# Designing a nanobody against an acyl carrier protein

The target was the acyl carrier protein of Catenibacillus scindens.

Target sequence: MEFEKLKKIIADTLNTDGEAITMDTHLINDLGADSLDLLQISMAVEREFDIEIPEDQMDALCQVRGAVDYIRHIAGK

Starting nanobody, numbered sequentially along the chain: QVQLVESGGGLVQVGGSLRLSCVVSGSVSSMPILGWYRQAPGKRREMVADIFGLSIKNYAGSVKGRFTISRDNAKKTSYLQMNNVKPEDTGVYYCRLVNYGDYWGQGTQVTVSS

The two are predicted to dock like this:
Amino acid sequence: MEFEKLKKIIADTLNTDGEAITMDTHLINDLGADSLDLLQISMAVEREFDIEIPEDQMDALCQVRGAVDYIRHIAGK
Amino acid sequence: QVQLVESGGGLVQVGGSLRLSCVVSGSVSSMPILGWYRQAPGKRREMVADIFGLSIKNYAGSVKGRFTISRDNAKKTSYLQMNNVKPEDTGVYYCRLVNYGDYWGQGTQVTVSS
């Protein structure tokens, strides 16, 4: 499931408790991610799901729901 | 073979404006983070602003509301618009590209005169 994989990536990158992460979590506002954190998360997502995230889609990664929706769009249709 | 070249630095009066440009050249597959840093004599290089993706902007507290970072992907260029400059804005300004590499320009001097 895409959400559970994304939750682990975020928790590992930010050194935070993944159980508090929900579909409504904001990576910057709620978890304090900086630009380098966001880059690390984006790279881990690309590896986990075997995708490339274009620059114009990276803004969607800031919210868990946006990231999950994008990953589902690419992977499953 | 990635190169970053800053331009637009110079002398500016207190309260004035200046726009810095950074052109990225060479074989670059993506530019997920473009940033501007500065270093005054005797001080550490500090982040001024960066942009993640197209719209996620971050600023040092000392410049928030006065400086604006932007980018033009077609020109592979980032910009730092500096408004209402203060003497503490004096320093060498460096642009930075972070992807799976980490690249810096050579720097451009900004001097704020009173």

All structures and binding outcomes described here were computed, not measured.

## Trial 1

Judged against the starting design, the S30->T/D50->Y/F52->Y variant's predicted hold on the target was far looser. Binder D50 had hydrogen-bonded to target S35, while binder F52 lay against target L38, L39 and M58. The variant could not be placed reliably. Two tyrosines may have crowded CDR2, but no single swap could be blamed. The starting nanobody remained the working design.

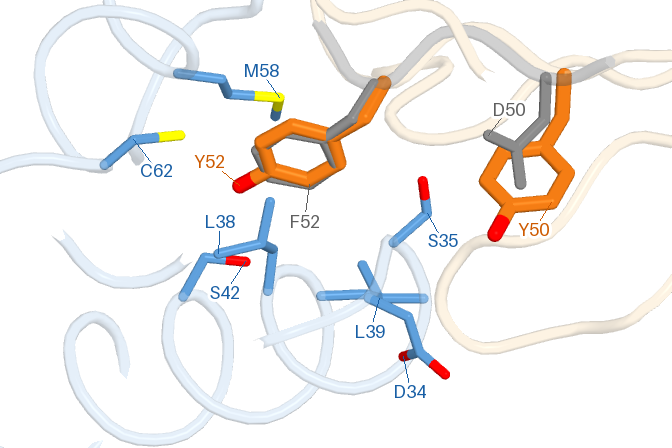
F52->Y and D50->Y near target S35, L38, L39 and M58, with old side chains gray, new ones orange and target residues blue. Only one of the repeated predictions is pictured each time, with dashes for its possible hydrogen bonds; the discussion ignores those that don't recur across predictions.

## Trial 2

The S55->G variant showed reduced predicted binding and was dropped. This CDR2 serine had hydrogen-bonded to target D59 through both side chain and backbone, whereas glycine only grazed it. Engaging that aspartate appeared to matter, and glycine may also have loosened the loop.

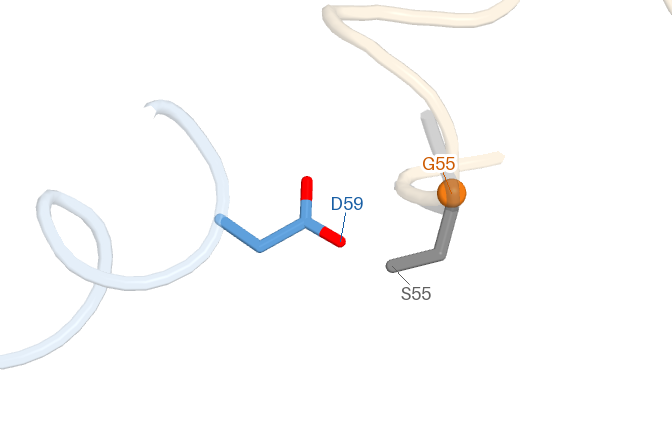
S55->G beside target D59.

## Trial 3

The thing to know about N58->Q is that it strengthened the modelled interaction. The CDR2 asparagine had made no lasting contact, while glutamine, one methylene longer, brushed target I28, A33, D34 and S35. The extra reach probably helped, although these contacts were light. Q58 entered the working design.

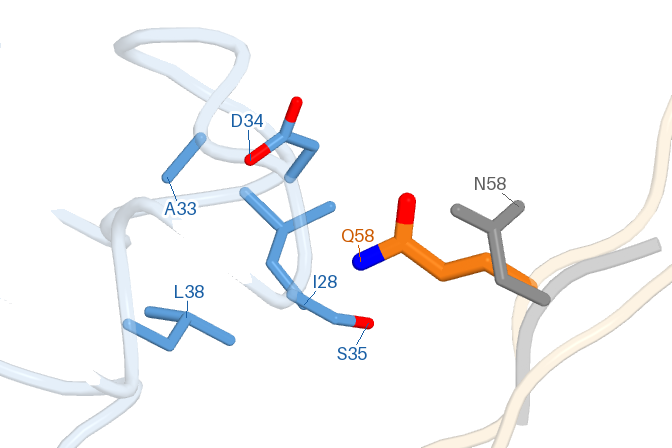
N58->Q near target I28, A33, D34 and S35.

## Trial 4

Carrying G53->R/I56->E/V98->P, the binder was greatly impaired in predicted binding relative to the working design, and it adopted a different pose. In CDR2, R53 formed a salt bridge with target D59, but E56 left the isoleucine's site on target D59 and C62 for target H73, close to the like charge of target D69. In CDR3, P98 met target Q63 instead of target L36 and L39. The new polar contacts apparently could not replace the lost packing.

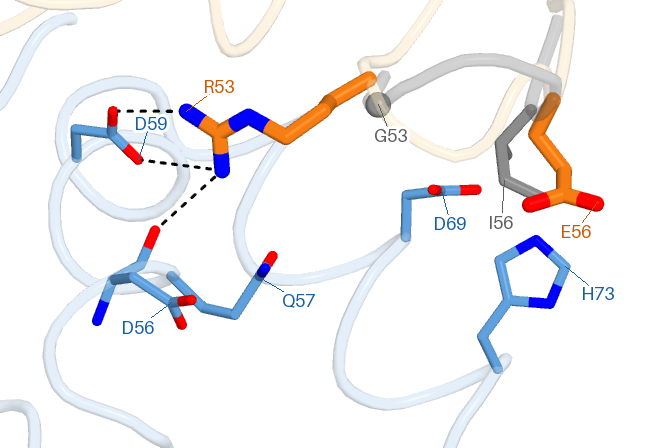
I56->E and G53->R near target D56, D59, D69 and H73, with the old binder laid onto the new pose.

## Trial 5

The G53->I/N99->I variant's computed binding fell far short of the working design's. Binder G53 had skimmed target E55 and M58, and binder N99 had skimmed target L39. No dependable pose emerged, leaving the cause open, though a branched side chain may fit poorly where a loop had glycine.

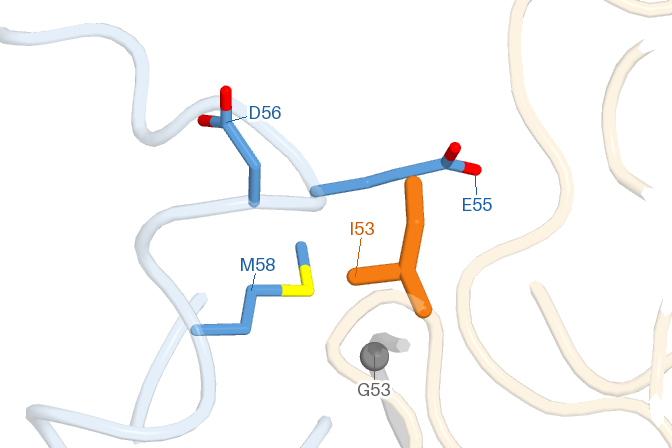
G53->I near target E55, D56 and M58, with the variant laid onto the earlier pose.

## Trial 6

Against the working design, the M31->L/Y100->R variant's predicted hold was neither firmer nor looser. CDR1 position 31 kept its backbone hydrogen bond to target E55, a contact needing no particular side chain. In CDR3, arginine lost the tyrosine's hydrogen bond to target E46 and most of its contact with target M43, without evident net cost. Neither swap was kept.

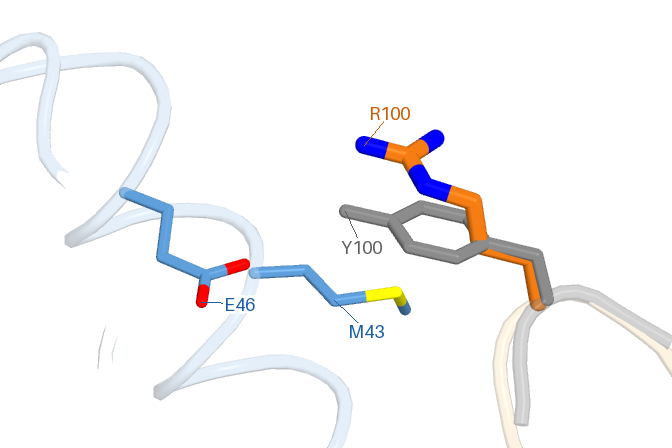
Y100->R beside target M43 and E46.

## Trial 7

The P32->K variant showed essentially unchanged predicted binding and was not adopted. The CDR1 lysine retained proline's packing against target L39 and M58, reached target M43 and formed a salt bridge with target E46. Elsewhere, binder Q58 gained contact with target D34, while binder V98 lost target L36. The cost of desolvating and ordering a lysine may have offset the gains.

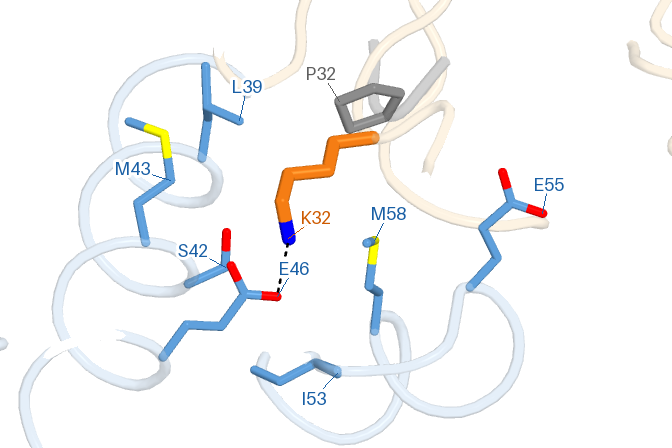
P32->K among target L39, M43, E46 and M58.

## Trial 8

The point about F52->W is that it weakened the modelled interaction. The CDR2 ring still lay against target L38 and M58, but met target S42 in place of L39. The larger indole probably fitted this hydrophobic patch less well, and phenylalanine stayed.

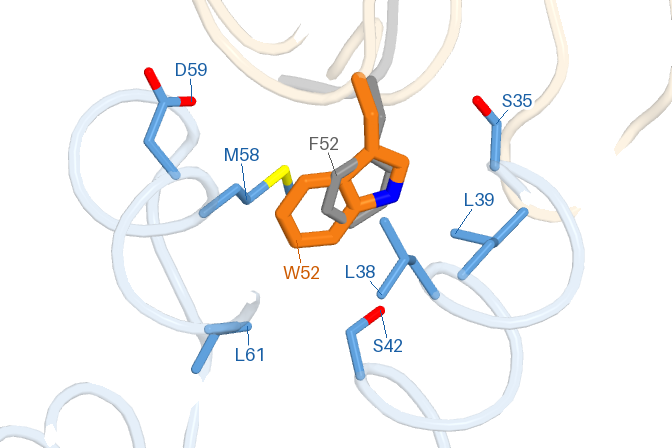
F52->W among target L38, L39, S42 and M58.

## Trial 9

Carrying L54->Y, the binder was about level with the working design in predicted binding. Both CDR2 side chains rested on target E55 and D56, and tyrosine added a backbone hydrogen bond to target D59. The site seemed to tolerate either bulky residue, and leucine was retained.

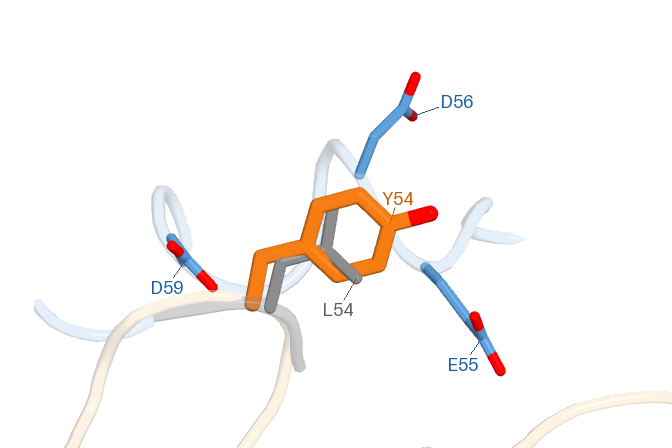
L54->Y beside target E55, D56 and D59.

## Trial 10

The D50->H/F52->N/L54->R variant greatly underperformed the working design in computed binding and had no trustworthy pose. These CDR2 swaps replaced the hydrogen-bond partner of target S35, the ring on target L38, L39 and M58, and the leucine on target E55 and D56. Positive charge near those acids was apparently no compensation.

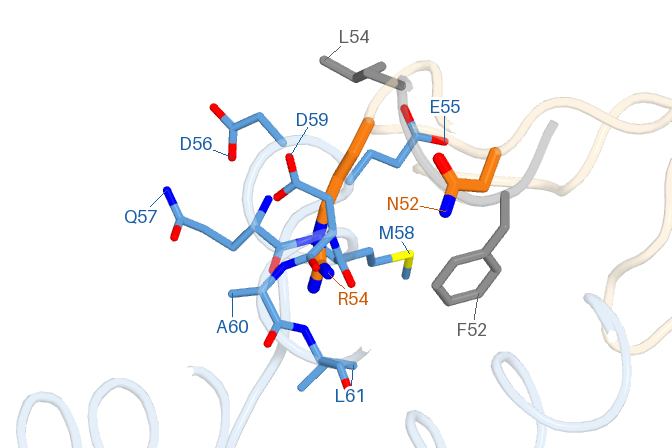
F52->N and L54->R near target E55, D56, M58 and D59, with the variant laid onto the earlier pose.

## Trial 11

Judged against the working design, the S30->L/D50->E variant's predicted hold was much looser. Yet L30 in CDR1 made fuller contact with target E55, and E50 in CDR2 still hydrogen-bonded to target S35. Binder V98 lost target L36, but that had been tolerated in trial 7. The contacts did not explain the drop.

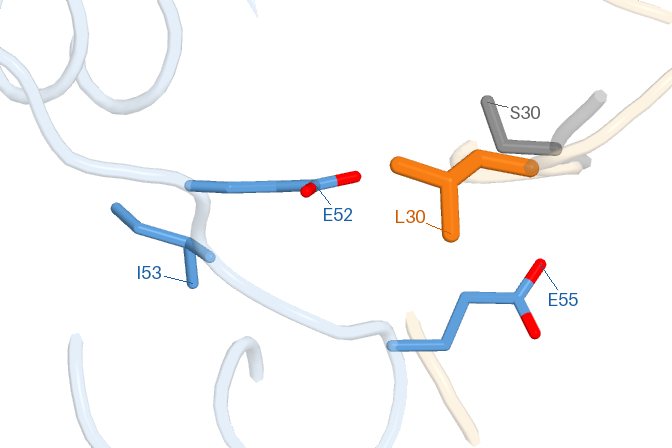
S30->L near target E52, I53 and E55.

## Trial 12

The P32->L/I33->L/Q58->K variant showed sharply reduced predicted binding. In CDR1, L32 preserved proline's contacts, but L33 lost target L39 while keeping target S35 and L36. Binder K58 only grazed target D34 and S35. Isoleucine's branching may suit this helical surface better than leucine's, although that swap was not isolated.

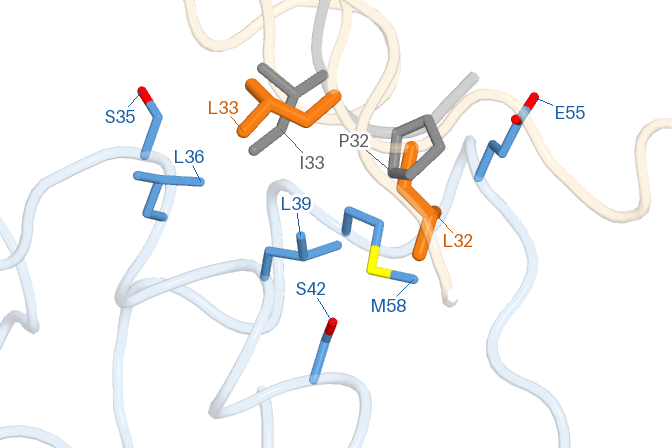
I33->L and P32->L near target S35, L36, L39 and M58.

## Trial 13

The thing to know about S30->L/M31->E/D50->E is that it severely weakened the modelled interaction. No reliable pose was found. Binder E31 may have been repelled by target E55, which the backbone at that position had bonded, but the other two swaps had already fared badly without it.

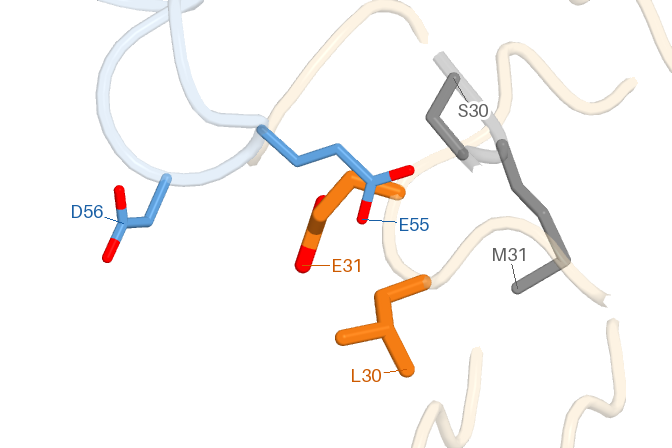
M31->E and S30->L near target E55 and D56, with the variant laid onto the earlier pose.

## Trial 14

With M31->I/Q58->N, the binder was heavily impaired in predicted binding relative to the working design. Binder I31 kept the backbone hydrogen bond to target E55, while the shorter N58 withdrew from target I28, A33 and D34. Trial 3 suggested that undoing the glutamine caused at least part of the loss.

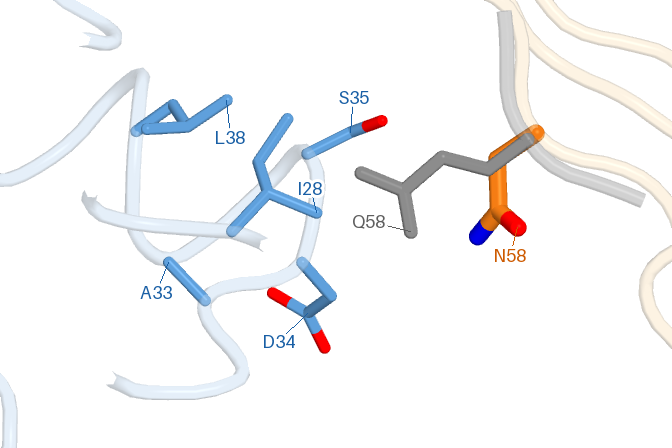
Q58->N near target I28, A33, D34 and S35.

## Trial 15

The P32->Q/F52->R/S55->G variant's computed binding lagged far behind the working design's, and its placement was uncertain. It repeated the unfavorable glycine of trial 2 and put a charge where binder F52 had covered target L38, L39 and M58. Both plausibly contributed, while the effect of binder Q32 remained unknown.

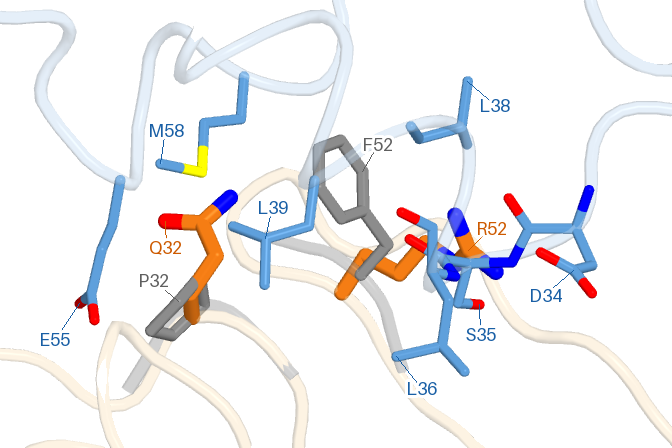
F52->R and P32->Q near target L38, L39 and M58, with the variant laid onto the earlier pose.

## Trial 16

Against the working design, the S30->T/M31->I/P32->K variant's predicted hold was firmer. Where serine had scarcely reached the target, binder T30 rested on target E55 and hydrogen-bonded to target E52. Binder I31 kept its backbone bond. Binder K32 lay across target L39, M43 and M58, with a hydrogen bond to target S42 and a salt bridge to target E46. Binder F52 lost target L39, and binder V98 lost target L36.

Lysine alone had been neutral, so the gain apparently required one or both of the neighboring CDR1 swaps. All three were carried forward.

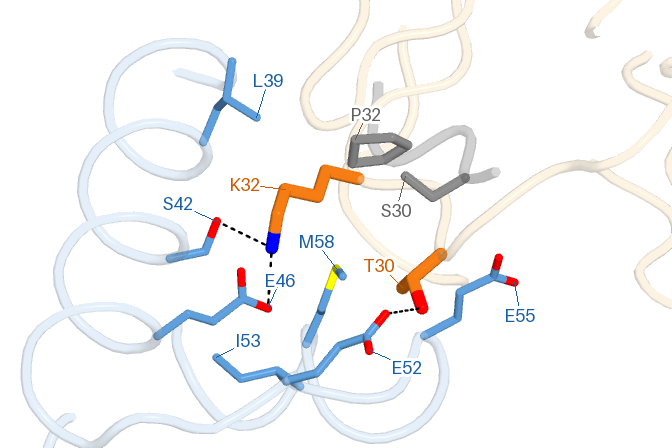
P32->K and S30->T near target L39, S42, E46, E52 and E55.

## Trial 17

The S55->Y/I56->S variant showed improved predicted binding. Binder Y55 exchanged serine's side-chain hydrogen bond to target D59 for packing and a backbone bond. Binder S56 gave up isoleucine's packing on target D59 and C62, but bonded to that aspartate through both backbone and side chain. Binder F52 now reached target C62. Fuller engagement of the aspartate probably explained the gain, and both swaps joined the working design.

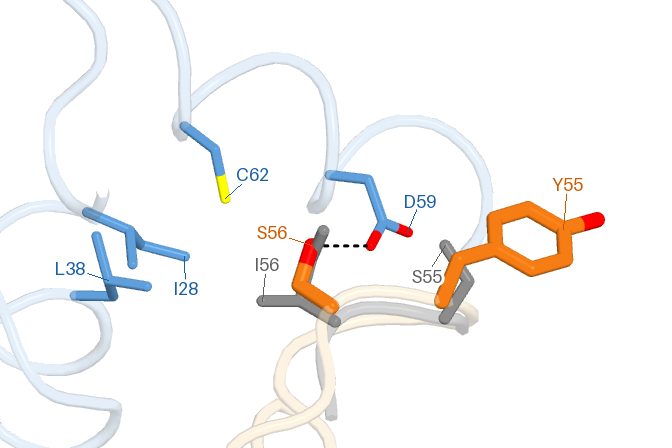
I56->S and S55->Y near target D59 and C62.

## Trial 18

The point about Q58->N/Y100->W is that it greatly weakened the modelled interaction. Binder Q58 had by now been hydrogen-bonding to the backbone of target A33 and resting on target D34, whereas asparagine hardly reached the surface. Binder W100 lost the tyrosine's contacts with target M43 and E46. Similar losses at that position had been tolerated in trial 6, making the shortened glutamine the stronger suspect. Neither swap was kept.

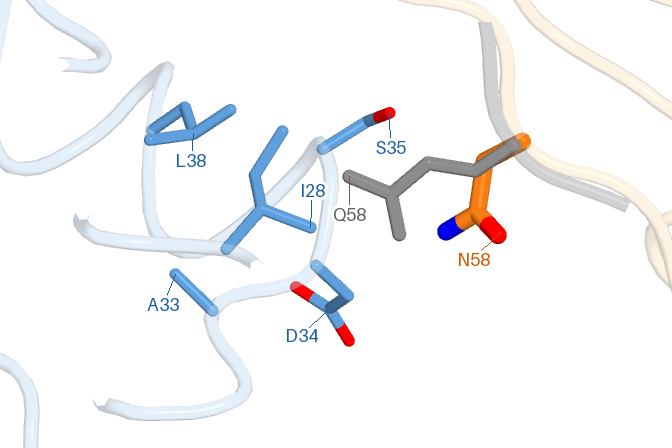
Q58->N beside target A33, D34 and S35.

## What this target wants from a binder

The best design came from trial 17 and was predicted to bind far better than the start, with a confidently modelled interface. It carried S30->T/M31->I/P32->K/S55->Y/I56->S/N58->Q.

Final sequence: QVQLVESGGGLVQVGGSLRLSCVVSGSVSTIKILGWYRQAPGKRREMVADIFGLYSKQYAGSVKGRFTISRDNAKKTSYLQMNNVKPEDTGVYYCRLVNYGDYWGQGTQVTVSS

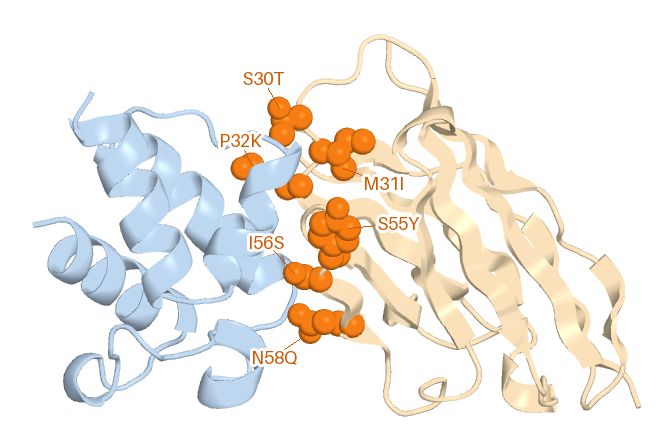
The final complex, with the target pale blue, the binder pale orange and side chains that differ from the start as orange spheres.

The predictions favored a closely fitted hydrophobic center against the target's helices. Binder I33 covered target S35, L36 and L39, assisted by V98, while a phenyl ring at binder position 52 met target L38, S42, M58 and C62.

Around that center, they favored polar groups with suitable reach. Glutamine at binder position 58, the only swap to help on its own, extended to target A33 and D34. Binder Y55 and S56 together held target D59, beside a bulky residue at binder position 54. In CDR1, T30, I31 and K32 helped as a set, the lysine crossing nonpolar surface to reach target E46. Binder D50 kept its bond to target S35, and framework R71 its salt bridge to target E55.

The predictions argued against tryptophan at binder position 52, glycine at 55 and asparagine at 58. Every variant that replaced binder I33, D50 or G53, or made position 52 more polar, also fared far worse, though always alongside other swaps. Extra contacts alone did not ensure better predicted binding, and a swap that was neutral by itself could still belong to a favorable combination.